Substitutions in a minibinder against cytochrome c

The target is a cytochrome c from Moraxellaceae, a member of a family of haem proteins known for carrying electrons.

Target sequence: MRSITVRLAKTSHTLGGIMATLILSTAIMSPAVAADIPAIYNDSCAACHDSGALNAPKKGDKAAWSALKQKKGMPALVNAVKSGMIQMPAGGLCEQCQDDDYRQLIDYMSK

The starting minibinder, 91 residues long: SLEALKNKVLAAADEVEAVLKILRVKFKNAPPPADPEDPDILSYATIKQFIKLIKEAKDIINSPAMSGSATKLRAYYKVLKFMLSQVEAGL

The predicted pose of the binder on its target:
């Protein structure tokens, strides 16, 4: 009498294949929209630069802006707006502005 | 209301002035900074200048051009709250 006992098959653990999920990130590039400099100025800059509050150089003060441009140059003025100071937040409250927008805003205030 | 917003902006200016007055006492006998032209360095001289400017700013906040504009009042509030955070770091 031979009882054939089915031996337990040893389950080979199969390390589950790492499903490499390729995430294709499509960058959606919006078309460039021309900056509305007067609107940006009114929303972000005018509160201080219209009145000269907190020693802000006034919009339309050609002498003050000419002296600043002559002393520092436009690139340094743009960088000063981007870095800010104690009384002027970095970027002048304009979260969407790029370097060329700041150049145009400085020119706008200089007229 | 514009009046409530104006009063909120004036209260922020008062907070900045209060901190600056504390800093003025703290910095009264501090040595001058190595770079006195650095606008990001607090000194006794710059603290005194900021106290003068914040007092003048209250008159500007009360002006018709400012107090009649919700857009200007909201922007000014953000500037003053930023300035408050900067001067509070000097405490």
């Amino acid at each position: 009498m031979r009882s054939i006992t089915v031996r337990l098959a040893k389950t080979s653990h199969t390390l589950g294949g790492i499903m490499a999920t390729l995430i294709l990130s499509t960058a959606i590039m919006s078309p460039a929209v021309a900056a509305d400099i007067p609107a940006i100025y009114n929303d972000s800059c005018a509160a201080c630069h219209d009145s000269g509050a907190l020693n802000a150089p006034k919009k339309g003060d050609k002498a003050a802006w000419s002296a600043l441009k002559q002393k520092k140059g436009m690139p340094a003025l743009v960088n000063a707006v981007k870095s800010g100071m104690i009384q002027m937040p970095a970027g002048g409250l304009c979260e969407q502005c790029q370097d060329d927008d700041y150049r145009q805003l400085i020119d706008y205030m200089s007229k | 209301s514009l009046e409530a917003l104006k009063n909120k902006v004036l209260a922020a200016a008062d907070e900045v002035e209060a901190v600056l007055k504390i800093l003025r006492v703290k910095f009264k006998n501090a040595p001058p900074p190595a770079d006195p032209e650095d606008p990001d360095i607090l000194s006794y001289a710059t603290i005194k200048q900021f106290i003068k400017l914040i007092k003048e700013a209250k008159d500007i906040i009360n002006s018709p051009a400012m107090s009649g504009s919700a857009t200007k009042l909201r922007a000014y509030y953000k500037v003053l709250k930023f300035m408050l955070s900067q001067v509070e770091a000097g405490l």

The site on the target has a helical stretch from N42 to S51, which includes the acidic D43 and D50, followed by loop residues A53 to N55. It also takes in a largely nonpolar loop running from G84 to P89, along with L93. The binder faces this surface mainly with helices 2 and 4 and the loop before helix 2.

All structures and outcomes here are computed rather than measured, with each effect judged by comparing predicted interfaces. Each candidate is made from and compared with the template, meaning the best design so far, which at first is the starting design.

Does V79L cost us anything in predicted binding to the target?

Result: Yes, predicted binding is weaker. In the template, V79 on binder helix 4 nestles against target C48, P89 and L93. Leucine is just as nonpolar but reaches further, which suggests a space with little room to spare. The variant cannot be placed reliably on the target, so crowding remains an inference.

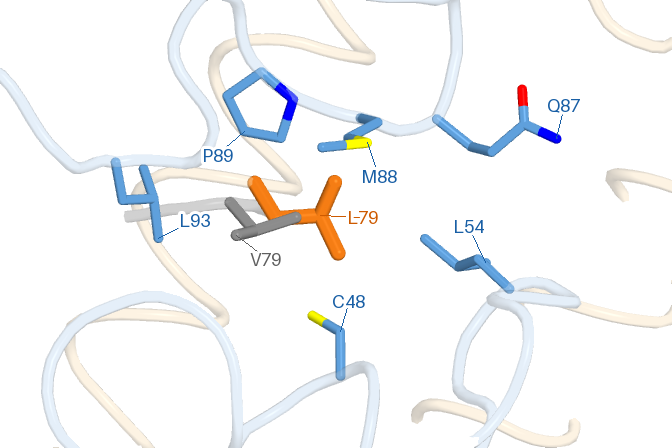
V79L beside target C48, P89 and L93, with the old side chain in gray, the new one in orange and target residues in blue. These views use one predicted model apiece and draw its polar contacts as dashes; the text goes by what most predictions agree on, which may be fewer bonds.

Would you expect I60L to destabilise the binder–target complex?

Result: No, modelled stability stays about the same. I60 on helix 2 rests against target A53. Leucine keeps that contact and reaches target S51, while binder M66 loses touch with target A47. The gain and loss may offset each other, and the template keeps isoleucine.

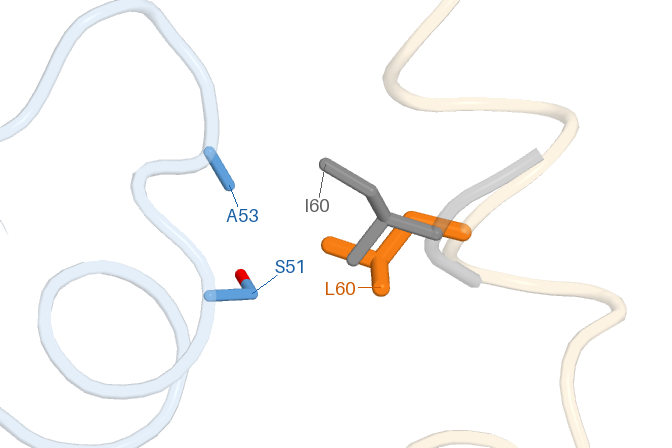
I60L with target S51 and A53.

Categorise F82L: affinity-enhancing, affinity-reducing, or affinity-neutral?

Result: Affinity-neutral in the prediction. F82 on helix 4 lies against target M88 and P89, whereas the smaller leucine retains only P89. The phenyl ring's extra reach apparently adds little. The template is unchanged.

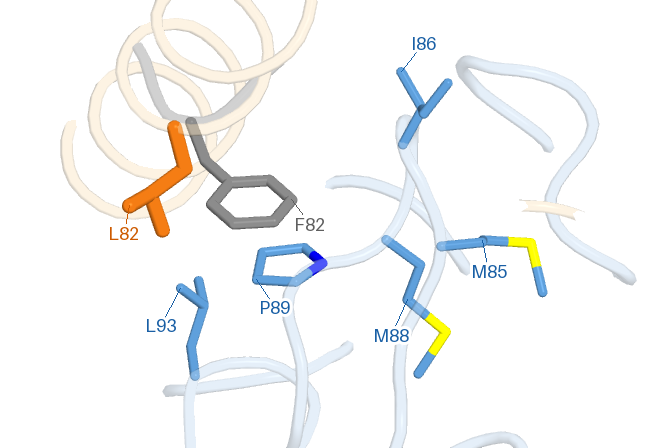
F82L near target M85, I86, M88 and P89.

If D40Q and T71S were made together, would you predict a stronger or weaker binder?

Result: Neither; predicted binding is comparable to before. Binder loop residue D40 only grazes target G84, M85 and I86. Glutamine hydrogen-bonds to the backbone of target S83 and G84 and leans on M85. On helix 4, T71 brushes target N42 and D43, while serine makes no lasting contact. Binder K78 also loses its contact with target L93. The new hydrogen bonds bring no net benefit in this pairing, and neither substitution is kept.

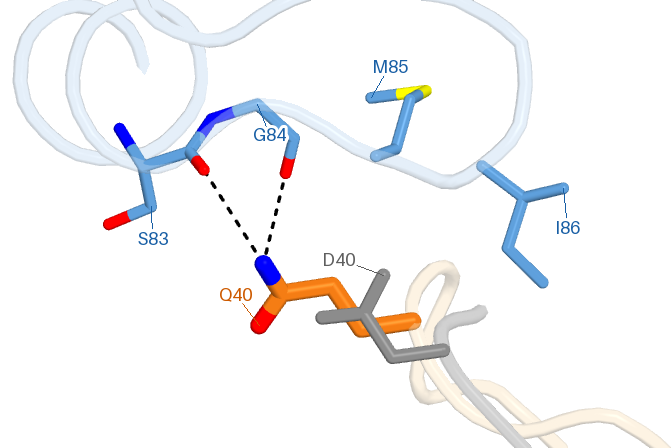
D40Q alongside target S83, G84, M85 and I86.

Is it correct to say that the variant with F50Q and I60L outperforms the template in predicted binding?

Result: No, it is predicted to underperform. F50 on helix 2 covers target I86 and Q87, which glutamine scarcely reaches. L60 again meets target S51 and A53. Because I60L alone is neutral, F50Q is the likely cause, probably because it takes a broad nonpolar face away from target I86. The template stands.

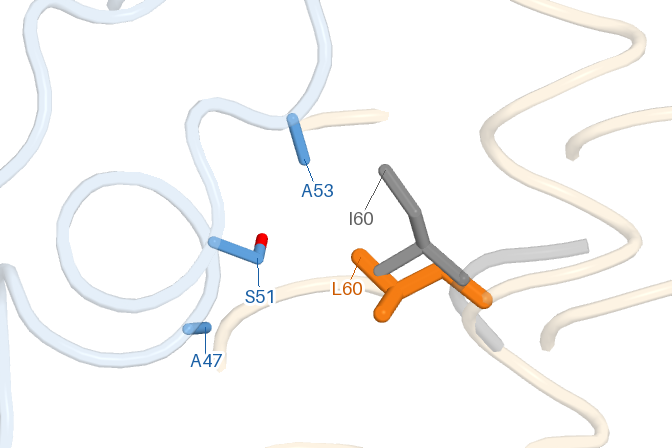
I60L near target A47, S51 and A53.

Does the binder bind the target better in the model with F50Q and F82I?

Result: No, modelled binding is worse. Q50 again makes only glancing contact with target I86 and Q87. I82 holds target P89 but gives up M88, and binder Q86 comes away from target I86. The outcome fits a need for phenylalanine at position 50, although F82I is not tested alone and may contribute. Both are set aside.

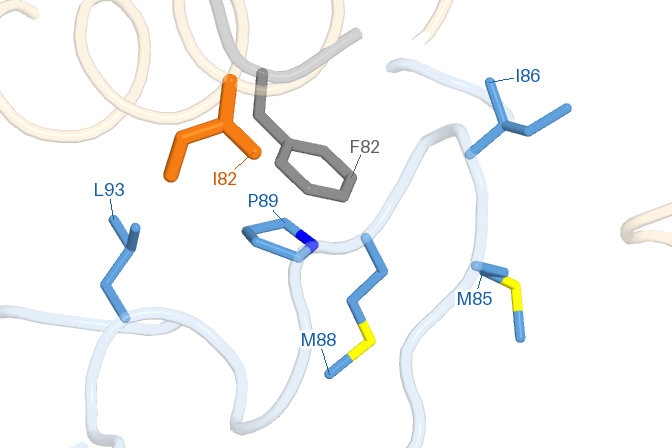
F82I near target I86, M88 and P89.

Does V79Y cost us anything in predicted binding to the target?

Result: Yes, a great deal of predicted binding is lost. Tyrosine puts a large ring and a hydroxyl where valine fits among target C48, P89 and L93. No dependable bound arrangement emerges, so its contacts are unknown. With leucine worse and tyrosine far worse, a size limit is the simplest reading. Valine stays.

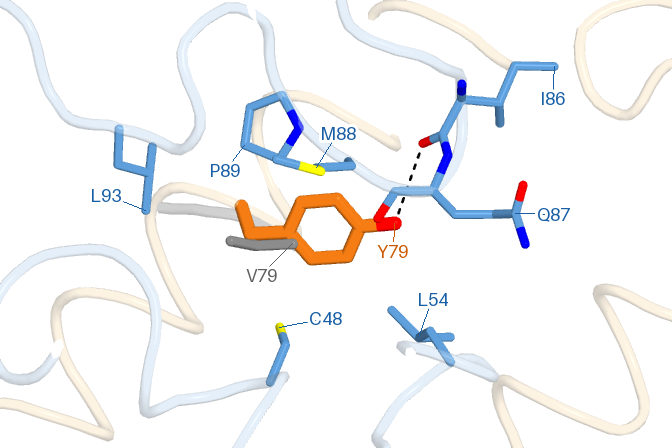
V79Y among target C48, L54, P89 and L93.

Would you expect D40N with Q86G to destabilise the complex?

Result: No, computed stability is about the same. Asparagine replaces the faint contacts of D40 with a hydrogen bond to the backbone of target I86. On helix 4, glycine removes the side chain with which binder Q86 touches that same residue. The effects may cancel, or both may be small, and the pair is not carried forward.

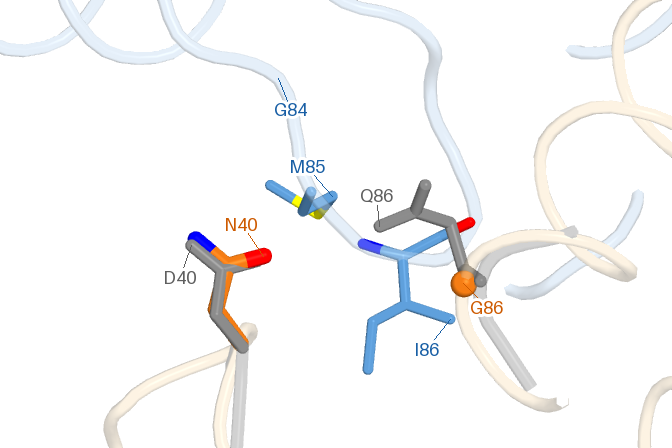
D40N and Q86G with target G84, M85 and I86.

Categorise F82H: affinity-enhancing, affinity-reducing, or affinity-neutral?

Result: Predicted to be affinity-enhancing. Histidine preserves the contacts that phenylalanine makes with target M88 and P89, and adds hydrogen bonds to the backbone of target M85 and I86. Loops often leave backbone groups free to pair, and a ring containing nitrogen can use them as phenylalanine, leucine and isoleucine cannot. This probably explains the gain. F82H enters the template.

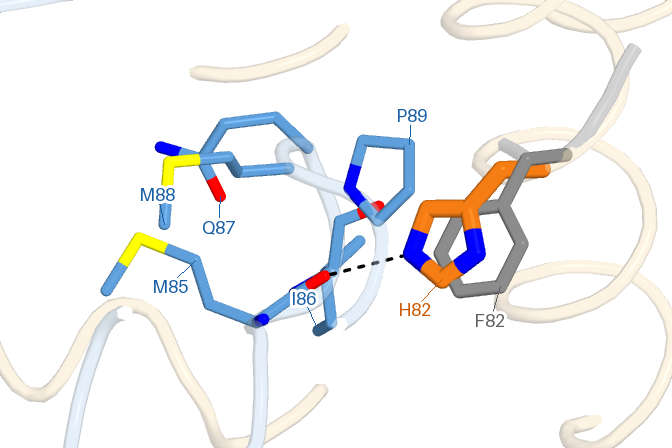
F82H beside target M85, I86, M88 and P89.

If D40H were made, would you predict a stronger or weaker binder?

Result: Stronger, as modelled. In the current template, D40 rests on target M85. Histidine instead sits against target G84 and hydrogen-bonds to the backbone of S83 and G84. Binder P39 gains a main-chain hydrogen bond with the backbone of target I86, and binder F50 recovers contact with target Q87. Glutamine and asparagine also reach the target backbone without a net gain, though in paired substitutions on an earlier template, so histidine's advantage may lie in how it seats the whole binder loop. D40H is kept.

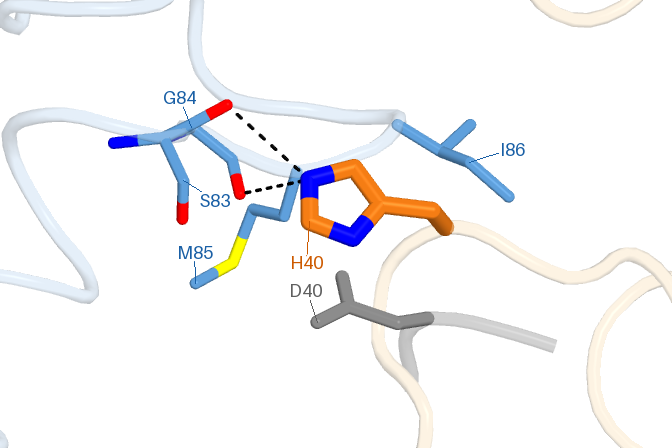
D40H alongside target S83, G84, M85 and I86.

Is it correct to say that the D59K variant outperforms the template in predicted binding?

Result: No, predicted performance is on par. Neither aspartate nor lysine at this helix 2 position has a persistent target partner, which is presumably why reversing the charge matters so little. The template retains D59.

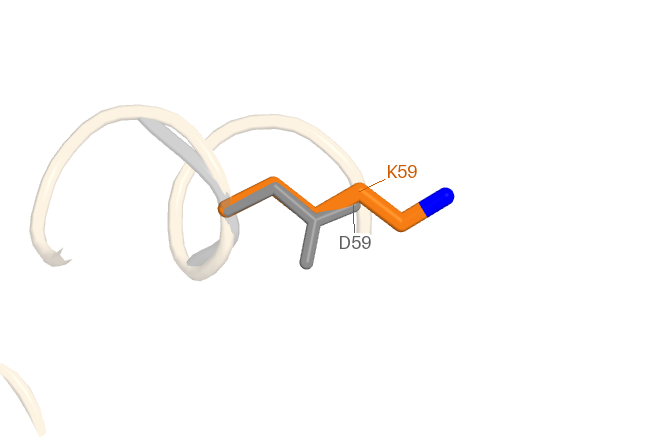
D59K, with no target residue close enough to be drawn.

Does the binder bind the target better in the model with A75Q?

Result: No, modelled binding is about the same. A75 on helix 4 only skims target D43, A47 and L93. Glutamine hydrogen-bonds to the backbone of target N42, D43 and A47 and presses against D43, S44, A47 and L93. However, neighbouring binder Y76 loses contact with target C48 and L54, so the longer side chain may simply trade one set of contacts for another. It is not adopted.

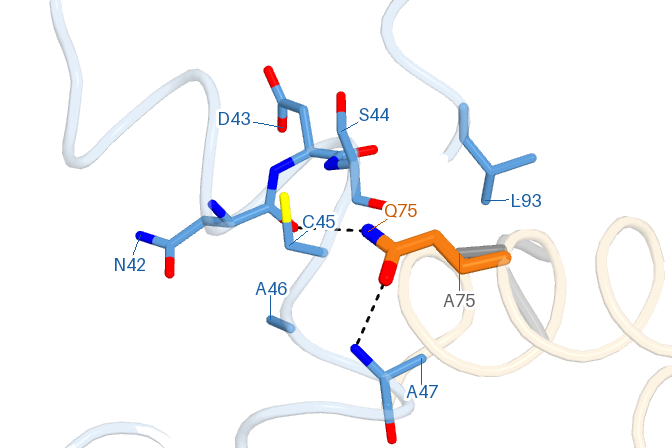
A75Q near target N42, D43, S44, A47 and L93.

Does S69N cost us anything in predicted binding to the target?

Result: No cost; predicted binding holds. Position 69 lies in the binder loop before helix 4, where neither of these small polar residues steadily engages the target. The template keeps serine.

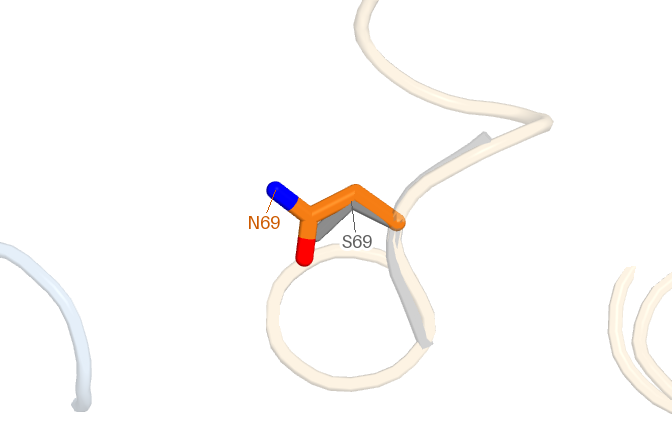
S69N, with no target residue near enough to appear.

Would you expect A75R to destabilise the complex?

Result: Yes, the complex is predicted to be destabilised. Where alanine makes only light contact, arginine forms a salt bridge with target D43, hydrogen-bonds to its backbone and lies against D43 and L93. These contacts look favourable and do not explain the loss. Confining such a long, charged side chain may cost more than they repay. The template is unchanged.

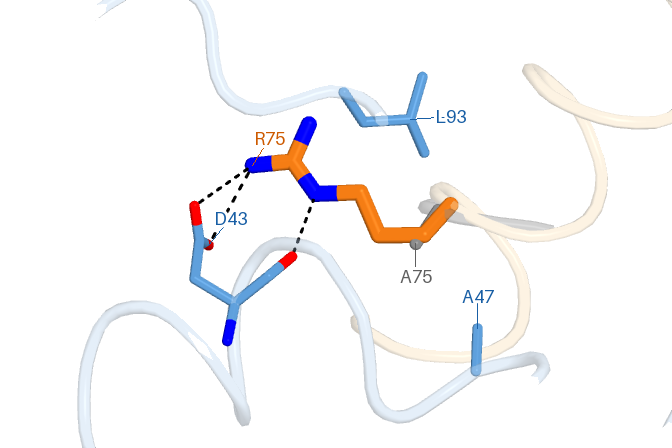
A75R with target D43, A47 and L93.

Categorise A75N together with Y76M: affinity-enhancing, affinity-reducing, or affinity-neutral?

Result: Affinity-enhancing, by a large predicted margin. In place of alanine's marginal contacts, N75 hydrogen-bonds to the backbone of target D43 and touches L93. Next to it on helix 4, Y76 contacts target C48, A53 and L54, whereas methionine keeps only C48. A short amide and a flexible nonpolar neighbour may let the helix settle more comfortably, but the contacts do not account for the size of the gain. Neither substitution is tested alone, so the credit belongs to the pair, and both enter the template.

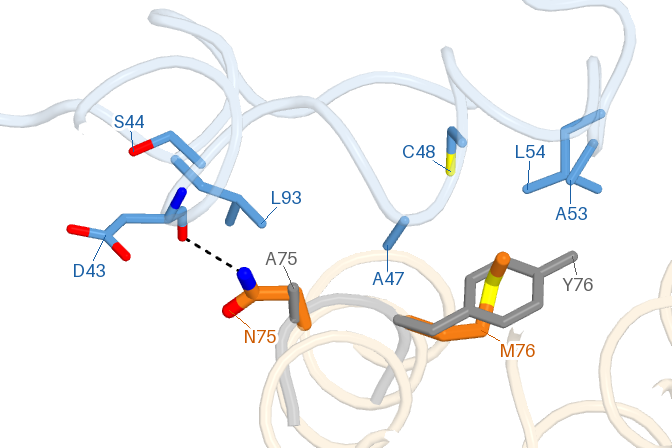
A75N and Y76M among target D43, C48, A53, L54 and L93.

If Q86K were made, would you predict a stronger or weaker binder?

Result: Neither; expected binding is comparable. Lysine lies against target I86 as glutamine does, probably through the nonpolar stem that both possess. The template keeps Q86.

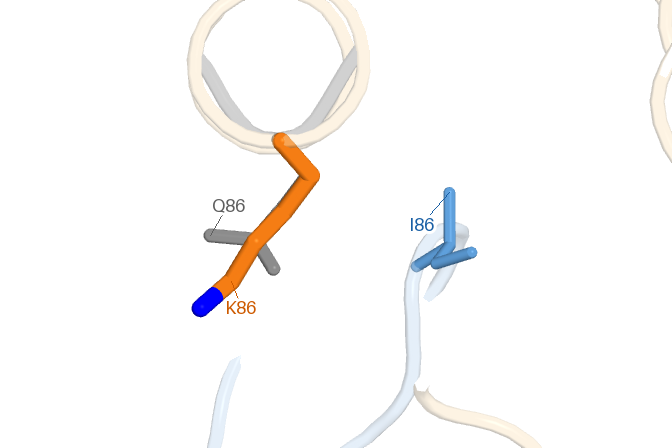
Binder substitution Q86K beside target I86.

The best design overall carries D40H, A75N, Y76M and F82H. It is predicted to bind far better than the starting design, and its interface is modelled with confidence.

Final sequence: SLEALKNKVLAAADEVEAVLKILRVKFKNAPPPADPEDPHILSYATIKQFIKLIKEAKDIINSPAMSGSATKLRNMYKVLKHMLSQVEAGL

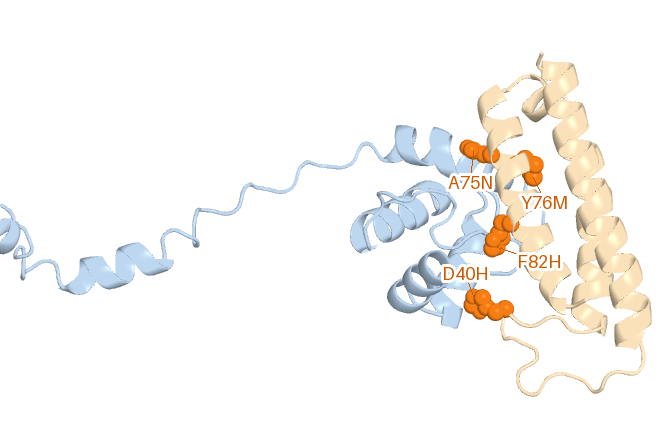
The whole final complex, with the target in pale blue, the binder in pale orange and the side chains that differ from the start as orange spheres.

Against this target, the predictions favour a closely fitted nonpolar core. Binder V79 meets target C48, P89 and L93 and does best as the compact valine, while binder position 50 prefers phenylalanine over glutamine against target I86 and Q87. Binder L42, L53 and M83 add packing, and K72 forms a salt bridge with target D50, although no candidate tests these positions.

Around that core, the predictions favour side chains that pair with the target's backbone: histidines at binder positions 40 and 82 for the stretch from target S83 to I86, and asparagine at 75 for target D43, combined with methionine at 76 against target C48. Binder positions 59, 60, 69 and 86 tolerate the substitutions tried. The predictions argue against enlarging V79, replacing F50 with glutamine or placing arginine at 75, and against assuming that added contacts alone improve a design.